The target is a bacterial acylphosphatase, a small enzyme that hydrolyses acyl phosphates. Its sequence is: MKSGIVKGKVQGVMFRQTFIRALLKRQLLGGVSNDPREHDRVSFTIQGDEQKISEVLERLISVVPLNSWGASVTHLELLGAAIPIEQHQVTTANVDNFRWTQSVEFYL

The site spans a helix, a neighbouring strand and nearby loops, where hydrophobic side chains lie among charged ones. The binder is a nanobody, numbered sequentially along its chain, and starts as: QLQLVESGGGLVQAGGSMRLSCAASGSISNNAFGWHRQAPGKQRELVAAILDDITLYDDSVKGRFTISRDNTKNTVYLQMNSLKVEDTAVYYCARRRRGALVNKYWGQGTQVTVSS

This is the structural model for those sequences.
Amino acid sequence: MKSGIVKGKVQGVMFRQTFIRALLKRQLLGGVSNDPREHDRVSFTIQGDEQKISEVLERLISVVPLNSWGASVTHLELLGAAIPIEQHQVTTANVDNFRWTQSVEFYL
Amino acid sequence: QLQLVESGGGLVQAGGSMRLSCAASGSISNNAFGWHRQAPGKQRELVAAILDDITLYDDSVKGRFTISRDNTKNTVYLQMNSLKVEDTAVYYCARRRRGALVNKYWGQGTQVTVSS
Repeated sequence: MKSGIVKGKVQGVMFRQTFIRALLKRQLLGGVSNDPREHDRVSFTIQGDEQKISEVLERLISVVPLNSWGASVTHLELLGAAIPIEQHQVTTANVDNFRWTQSVEFYL
Repeated sequence: QLQLVESGGGLVQAGGSMRLSCAASGSISNNAFGWHRQAPGKQRELVAAILDDITLYDDSVKGRFTISRDNTKNTVYLQMNSLKVEDTAVYYCARRRRGALVNKYWGQGTQVTVSS
């Protein structure tokens, strides 16, 4: 289980949906949260197969844009301590409870 | 044809240091690079990655390993300090051009063996 932060164009651009859908596609569990004070900052947790986790992390920094709304990451840092998945705003368990536009394309 | 050649591996005692090099054909601008390792009987795992000023480290190596790049030499490095027996593996360099739907390219690997 790995937790971290990303900075960039990551709030207000469907990034949380993009991230969680990428986890679901890979059969990973996780969560993602907008920072309430720093609007370019998002925290995340990923749990599951280590090779699939590594793929997501590598694609977070290399794929530009991450979705058709222009989400992109300019900073990524892994944290030493994991943030429990249930503490996140959007998770692989609750993502379908949130409204999102079907016109957005996810590239992560 | 993109080519990656790893070098710098070998035998080292625990607590020692070693630097791996990944020489790339062509310019490394706008490319993400990663160091991966595979121990006998284990899956290949990400050790460190770099794109521009963004660096990423696996927790098991954070504070001991440093990834860096030299654009004038088209080379990416992995400085490995405070080596442990569990760091023994074949280390692979990988590159990917920044952008969606781009293939990842792998080097041939270099063996690192840490003896106690």

All structures and outcomes here are computed rather than measured, with each effect drawn from a comparison of predicted interfaces.

At the start, the binder's CDR2 residues Leu51, Ile54 and Leu56 cover target Ile61, Thr74, Leu76 and Leu78. CDR3 lies by target Ser62 and Val64, while binder His36 and Lys104 both engage target Glu58.

Given L51I and L56G in CDR2, the model would expect greatly diminished binding. Binder Leu51 rests on target Ile61, and binder Leu56 on target Leu76 and Leu78, but the variant cannot be placed reliably. Glycine probably leaves the two target leucines uncovered, although the altered branching at position 51 may also matter.

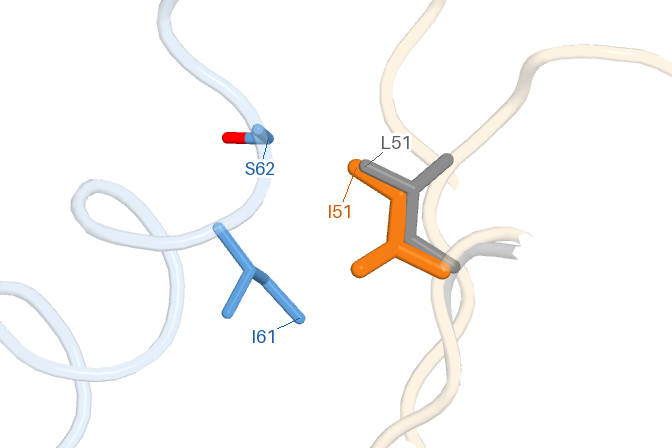
L51I is overlaid on the earlier pose beside target Ile61 and Ser62, with the old side chain gray, the new one orange and target residues blue. Only one of the repeated predictions is pictured each time, with dashes for its possible hydrogen bonds; only those that persist from model to model count as bonds in the text.

Predicted binding after T55M is essentially unchanged. This CDR2 position only grazes target Leu76 as either threonine or methionine, so the longer side chain seems to find nothing more to hold. The mutation is not kept.

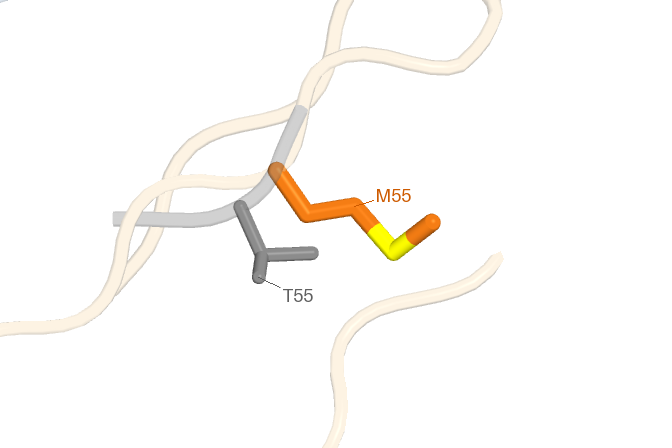
T55M is shown with no target residue close enough to draw.

Introducing R98K and G99A into CDR3 sharply lowers predicted affinity. Binder Arg98 lies against target Val64, and binder Gly99 shares a backbone hydrogen bond with target Ser62. The variant has no dependable pose. Lysine preserves the charge, whereas alanine may restrict a backbone shape that glycine allows, but the two effects are not separated.

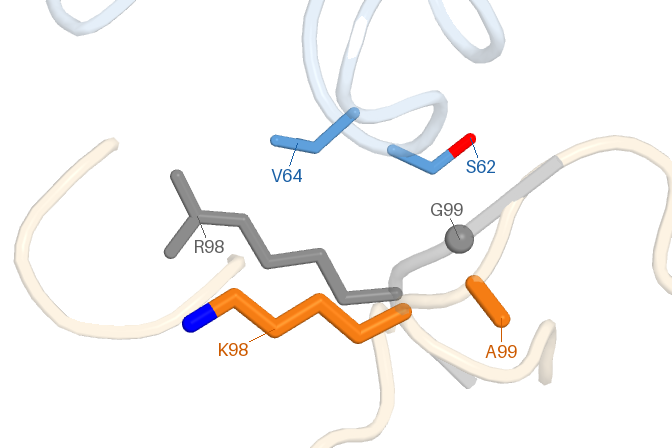
R98K and G99A appear with target Ser62 and Val64.

The variant with R98K and K104L may well bind far less tightly than the best design so far, by the model's estimate. Leucine cannot replace the salt bridge from CDR3 Lys104 to target Glu58. That is a plausible cost, though the binding mode is uncertain and R98K may contribute.

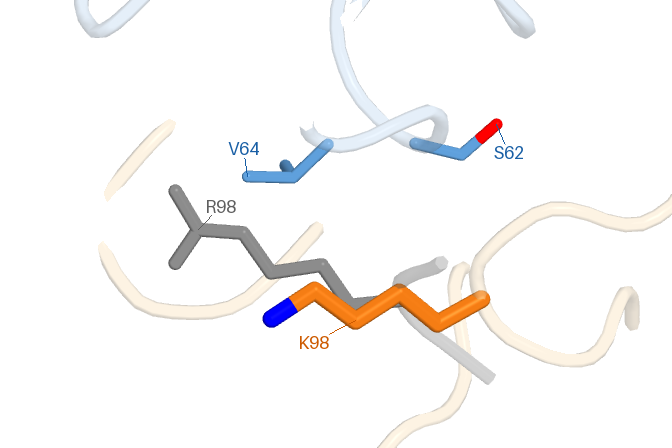
R98K is shown beside target Ser62 and Val64.

What V102G produces is tighter predicted binding. Neither valine nor glycine at this CDR3 position keeps a steady hold on the target, and binder Arg98 loses its packing against target Val64, so the contacts do not explain the gain. Glycine might let the loop settle more comfortably. V102G is carried forward.

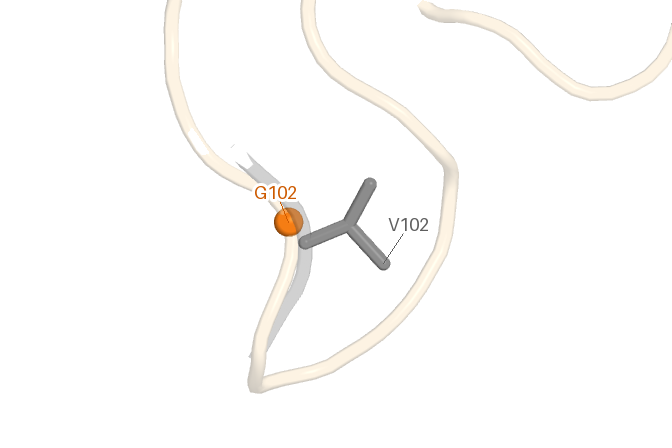
V102G is shown with no target residue in drawing range.

Given R96F, the model would expect diminished binding. In the best design so far, CDR3 Arg96 forms a salt bridge with target Glu55 while sitting near the like charge of target Arg59. Phenylalanine instead leans on target Glu58, and this apparently fails to repay the lost charge pair.

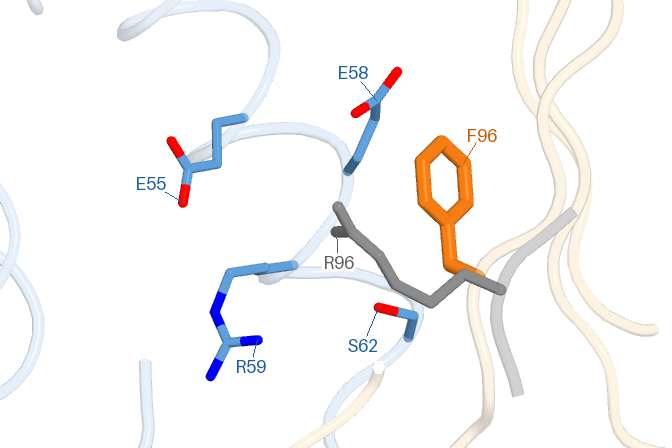
R96F sits among target Glu55, Glu58, Arg59 and Ser62.

After Y57M, binding is tentatively predicted to be unchanged. Both side chains at this CDR2 position merely brush target Leu78. Binder Arg98 regains its contact with target Val64 without evident benefit, and Tyr57 stays in the binder.

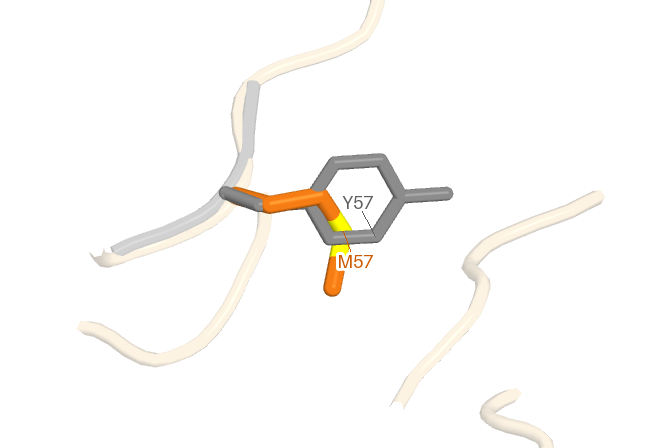
Y57M appears with no target residue near enough to show.

Introducing R98G and G99A greatly lowers computed affinity. Binder Arg98 only skims target Ser62 and Val64 beforehand, while binder Gly99 bonds to the backbone of that serine. No convincing complex emerges. Both variants containing G99A fare badly, which casts suspicion on alanine without isolating it.

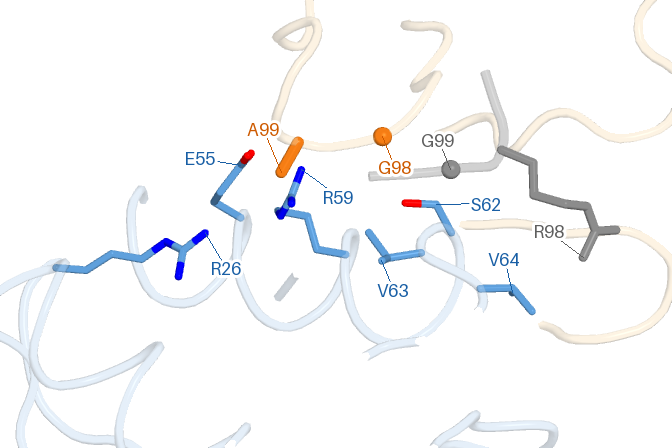
R98G and G99A are overlaid on the earlier pose near target Arg59, Ser62, Val63 and Val64.

The variant pairing L51I with R96L is expected to bind much less tightly than the best design so far. It reshapes the side chain on target Ile61 and removes the salt bridge to target Glu55. Either could be costly, and its placement is too uncertain to reveal new contacts.

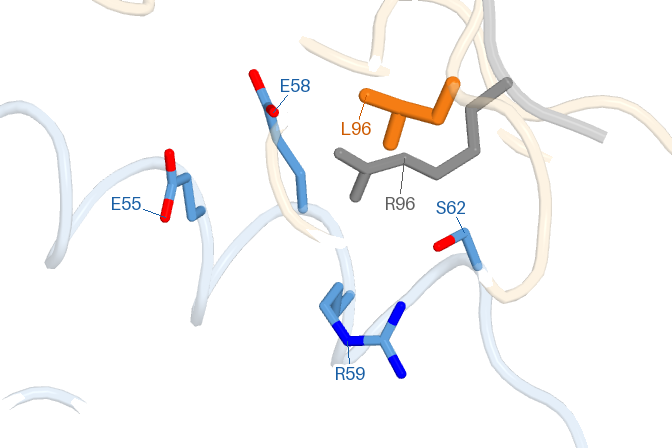
R96L is drawn with target Glu55, Glu58, Arg59 and Ser62.

What R96L and A100I produce in CDR3 is much weaker modelled binding. Binder Leu96 meets target Glu58 and Ser62 instead of pairing with Glu55. Binder Ile100 reaches target Tyr107 but lacks alanine's backbone hydrogen bond to target Arg59, and framework Lys62 loses a salt bridge to target Glu77. Added packing, which extends to target His75 and Val64, seems a poor exchange for these polar links.

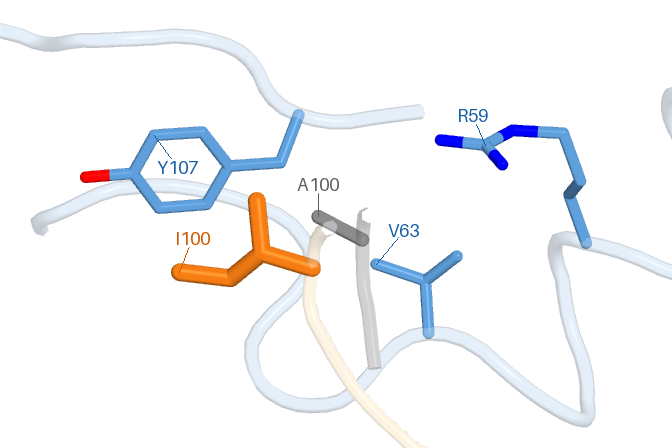
A100I appears beside target Arg59, Val63 and Tyr107.

Given R96E, the model would expect severely diminished binding, and it finds no reliable pose. An acid might seem to suit target Arg59, but it replaces the partner of target Glu55 and would also lie near Glu58. Those glutamates probably dominate the local charge preference.

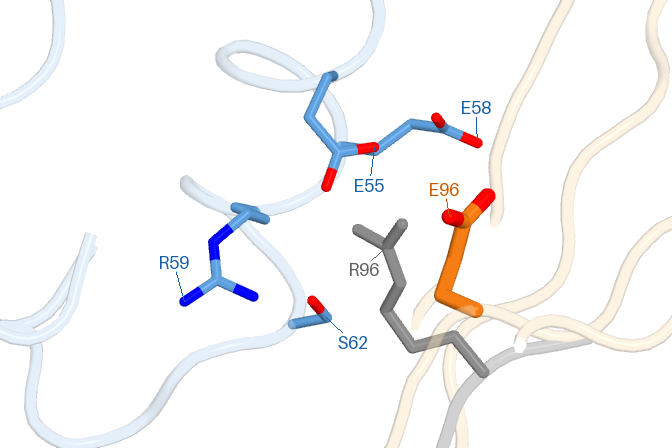
R96E is overlaid on the earlier pose among target Glu55, Glu58, Arg59 and Ser62.

Predicted binding after D58Q and K104V is reduced. In CDR2, Asp58 pairs with target Lys2, whereas glutamine only grazes target Glu50 and Gln51. Binder Lys104 bridges to target Glu55 and Glu58, whereas valine makes no lasting contact. Binder Ala100 also loses its hydrogen bond, and a new bridge from binder Arg96 to target Glu58 apparently cannot cover the losses.

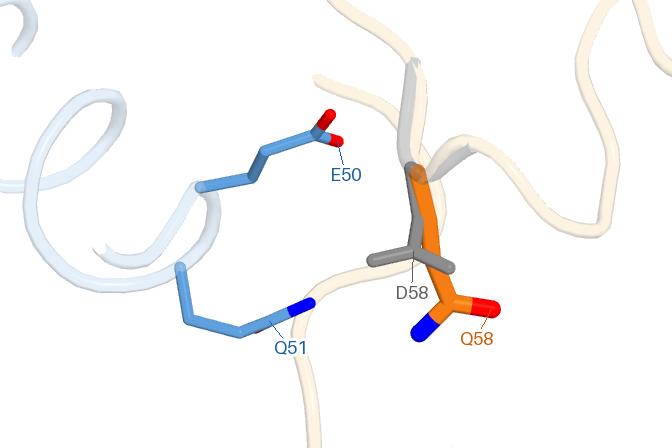
D58Q is shown by target Glu50 and Gln51, with the old binder overlaid on the new pose.

Introducing R96F and G99K steeply lowers predicted affinity. Phenylalanine again trades a salt bridge for packing, here on target Glu58 and Ser62. Binder Lys99 lacks glycine's backbone bond and scarcely reaches target Arg59, while binder Leu51 comes off target Ile61. The drop exceeds that for R96F alone, suggesting that replacing glycine has its own cost.

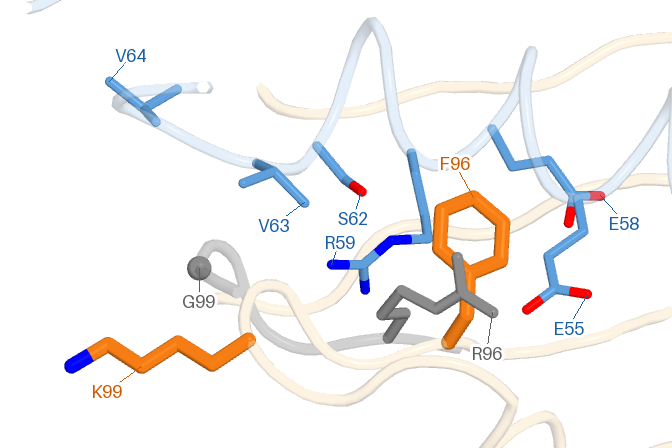
R96F and G99K appear with target Glu55, Glu58, Arg59, Ser62 and Val64.

With D58Y and R98S, the modelled variant may well bind far less tightly than the best design so far. Tyrosine removes the charge that pairs with target Lys2, and serine shortens a side chain in light contact with target Ser62 and Val64. The lost bridge looks the likelier cause, but there is no trustworthy pose to check.

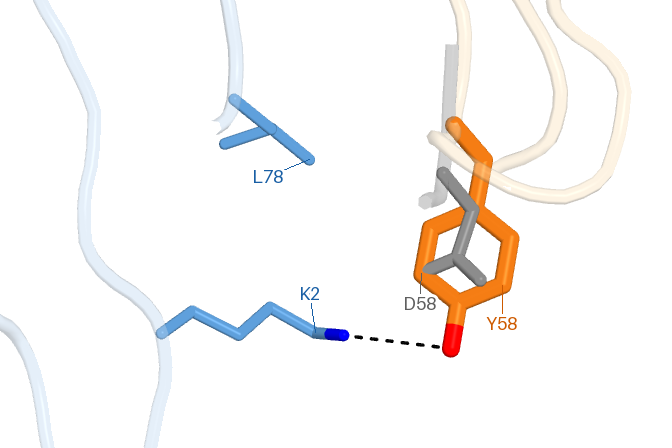
D58Y is drawn beside target Lys2 and Leu78.

What L56W and R96L produce is far weaker predicted binding, with no settled placement. Binder Leu56 nestles among target Leu57, Leu76 and Leu78, where tryptophan may be too bulky. Losing the charge of binder Arg96 could also account for much of the decline.

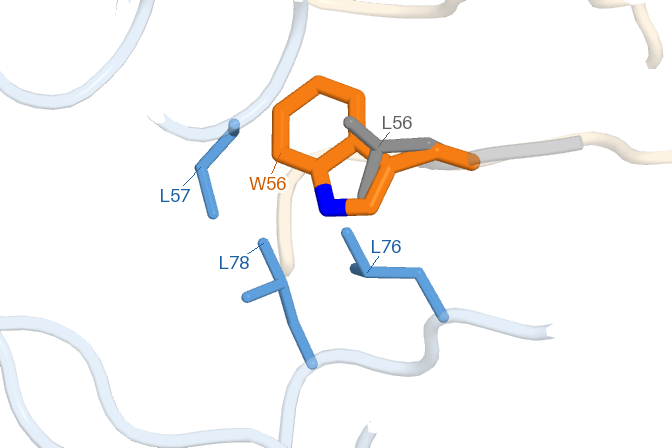
L56W is overlaid on the earlier pose against target Leu57, Leu76 and Leu78.

Given I54Q and A100Y, the model would expect strongly diminished binding. Polar glutamine replaces an isoleucine lying on target Ile61 and Thr74, and tyrosine adds bulk where the binder's backbone bonds to target Arg59. Poorer hydrophobic cover and crowding are both possible, but the new contacts cannot be resolved.

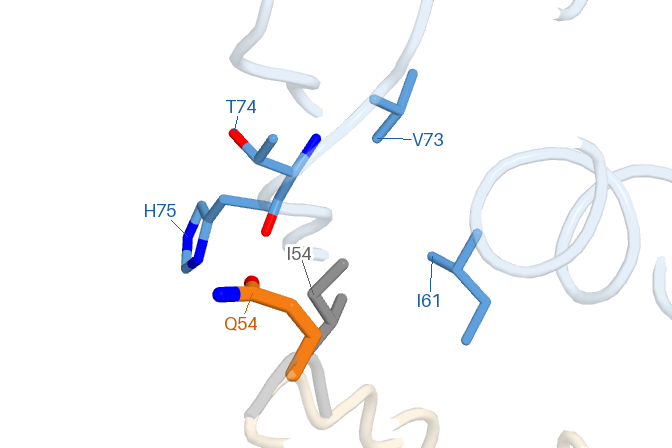
I54Q appears with target Ile61, Val73, Thr74 and His75.

Predicted binding after L56I and R98K is greatly improved. Binder Ile56 keeps target Leu76 and Leu78 and touches Ile61 in place of Leu57, while binder Lys98 settles against target Val64. Framework Gln43 gains a hydrogen bond to target Asp49, and framework Leu46 gains a backbone bond to target Ser54 and packing on Leu57. These conservative changes seem to seat the whole binder better, though neither can take sole credit. Both are carried forward, and the earlier losses with R98K now look more attributable to its partners.

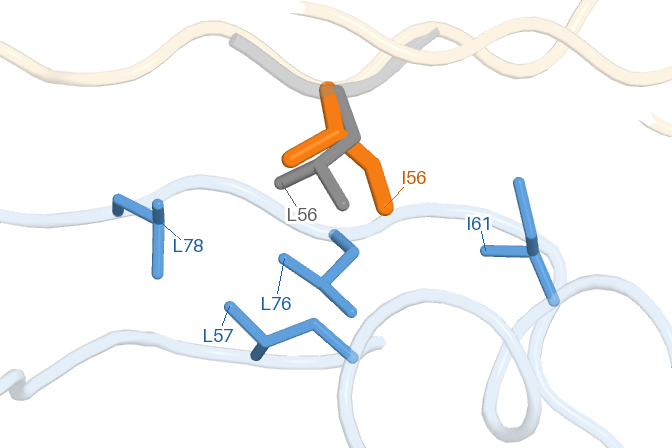
L56I sits among target Leu57, Ile61, Leu76 and Leu78.

Introducing A32L and A100V raises computed affinity. In CDR1, Ala32 hardly reaches target Ser62, whereas leucine spans target Glu58, Ile61 and Ser62. Binder Val100 adds contact with target Tyr107 while preserving the backbone bond to Arg59. Binder Arg96 now bridges to target Glu58, which binder Leu46 no longer covers. Modest hydrophobic growth plausibly fills spare room at either position or both, and the pair is kept.

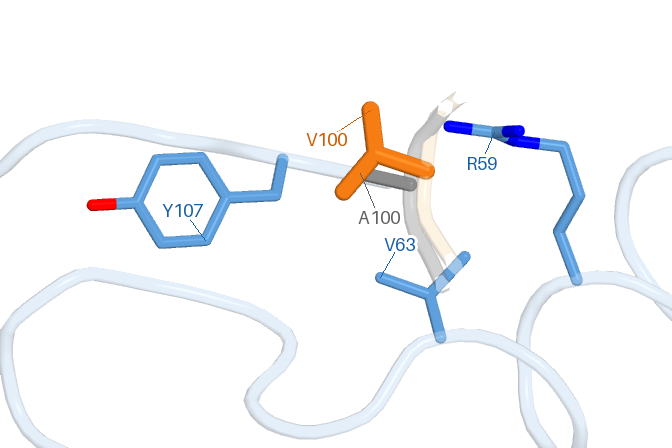
A100V is shown with target Arg59, Val63 and Tyr107.

The variant with N30D and R96I is predicted to bind less tightly than the best design so far. CDR1 position 30 has no stable target contact before or after. Binder Ile96 rests against target Glu58 but cannot pair with its charge, the likelier source of the loss. Neither mutation is kept.

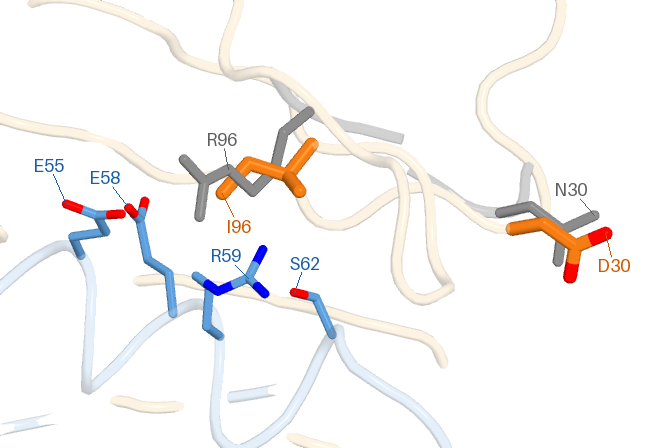
N30D and R96I are shown with target Glu55, Glu58, Arg59 and Ser62.

The best design overall carries A32L, L56I, R98K, A100V and V102G. It has a confidently modelled interface and is predicted to bind far better than the start. Its sequence is: QLQLVESGGGLVQAGGSMRLSCAASGSISNNLFGWHRQAPGKQRELVAAILDDITIYDDSVKGRFTISRDNTKNTVYLQMNSLKVEDTAVYYCARRRKGVLGNKYWGQGTQVTVSS

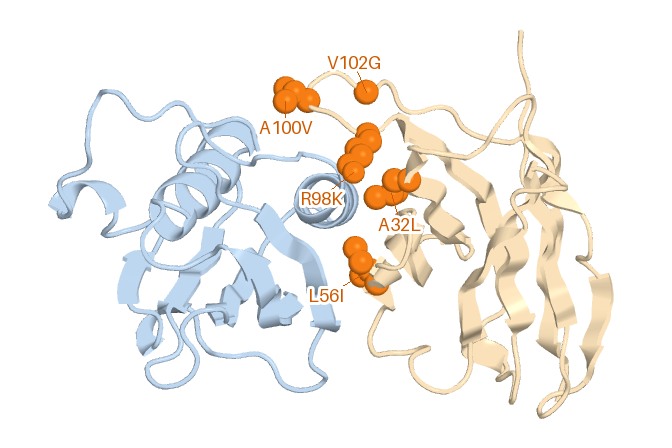
The final complex shows the target in pale blue and the binder in pale orange, with side chains that differ from the start as orange spheres.

The predictions favor a binder with medium-sized aliphatic side chains at the centre. Its Leu32, Leu51, Ile54 and Ile56 surround target Ile61, and the last also covers target Leu57, Leu76 and Leu78. Around this core they favor complementary charges: binder Arg96 and Lys104 for target Glu58, binder Asp58 for target Lys2, and binder Lys62 for target Glu77. Framework His36, Gln43, Leu46 and Asp59 add hydrogen bonds.

In CDR3, the preferred pattern has Gly99 bonding to the backbone of target Ser62, Val100 reaching target Arg59 and Tyr107, lysine at 98 and glycine at 102. The clearest thing to avoid is a hydrophobic or acidic replacement for binder Arg96. Paired mutations also argue, less directly, against giving binder Gly99 a side chain, neutralising binder Asp58 or Lys104, or putting very small, very bulky or polar residues in the hydrophobic face of CDR2.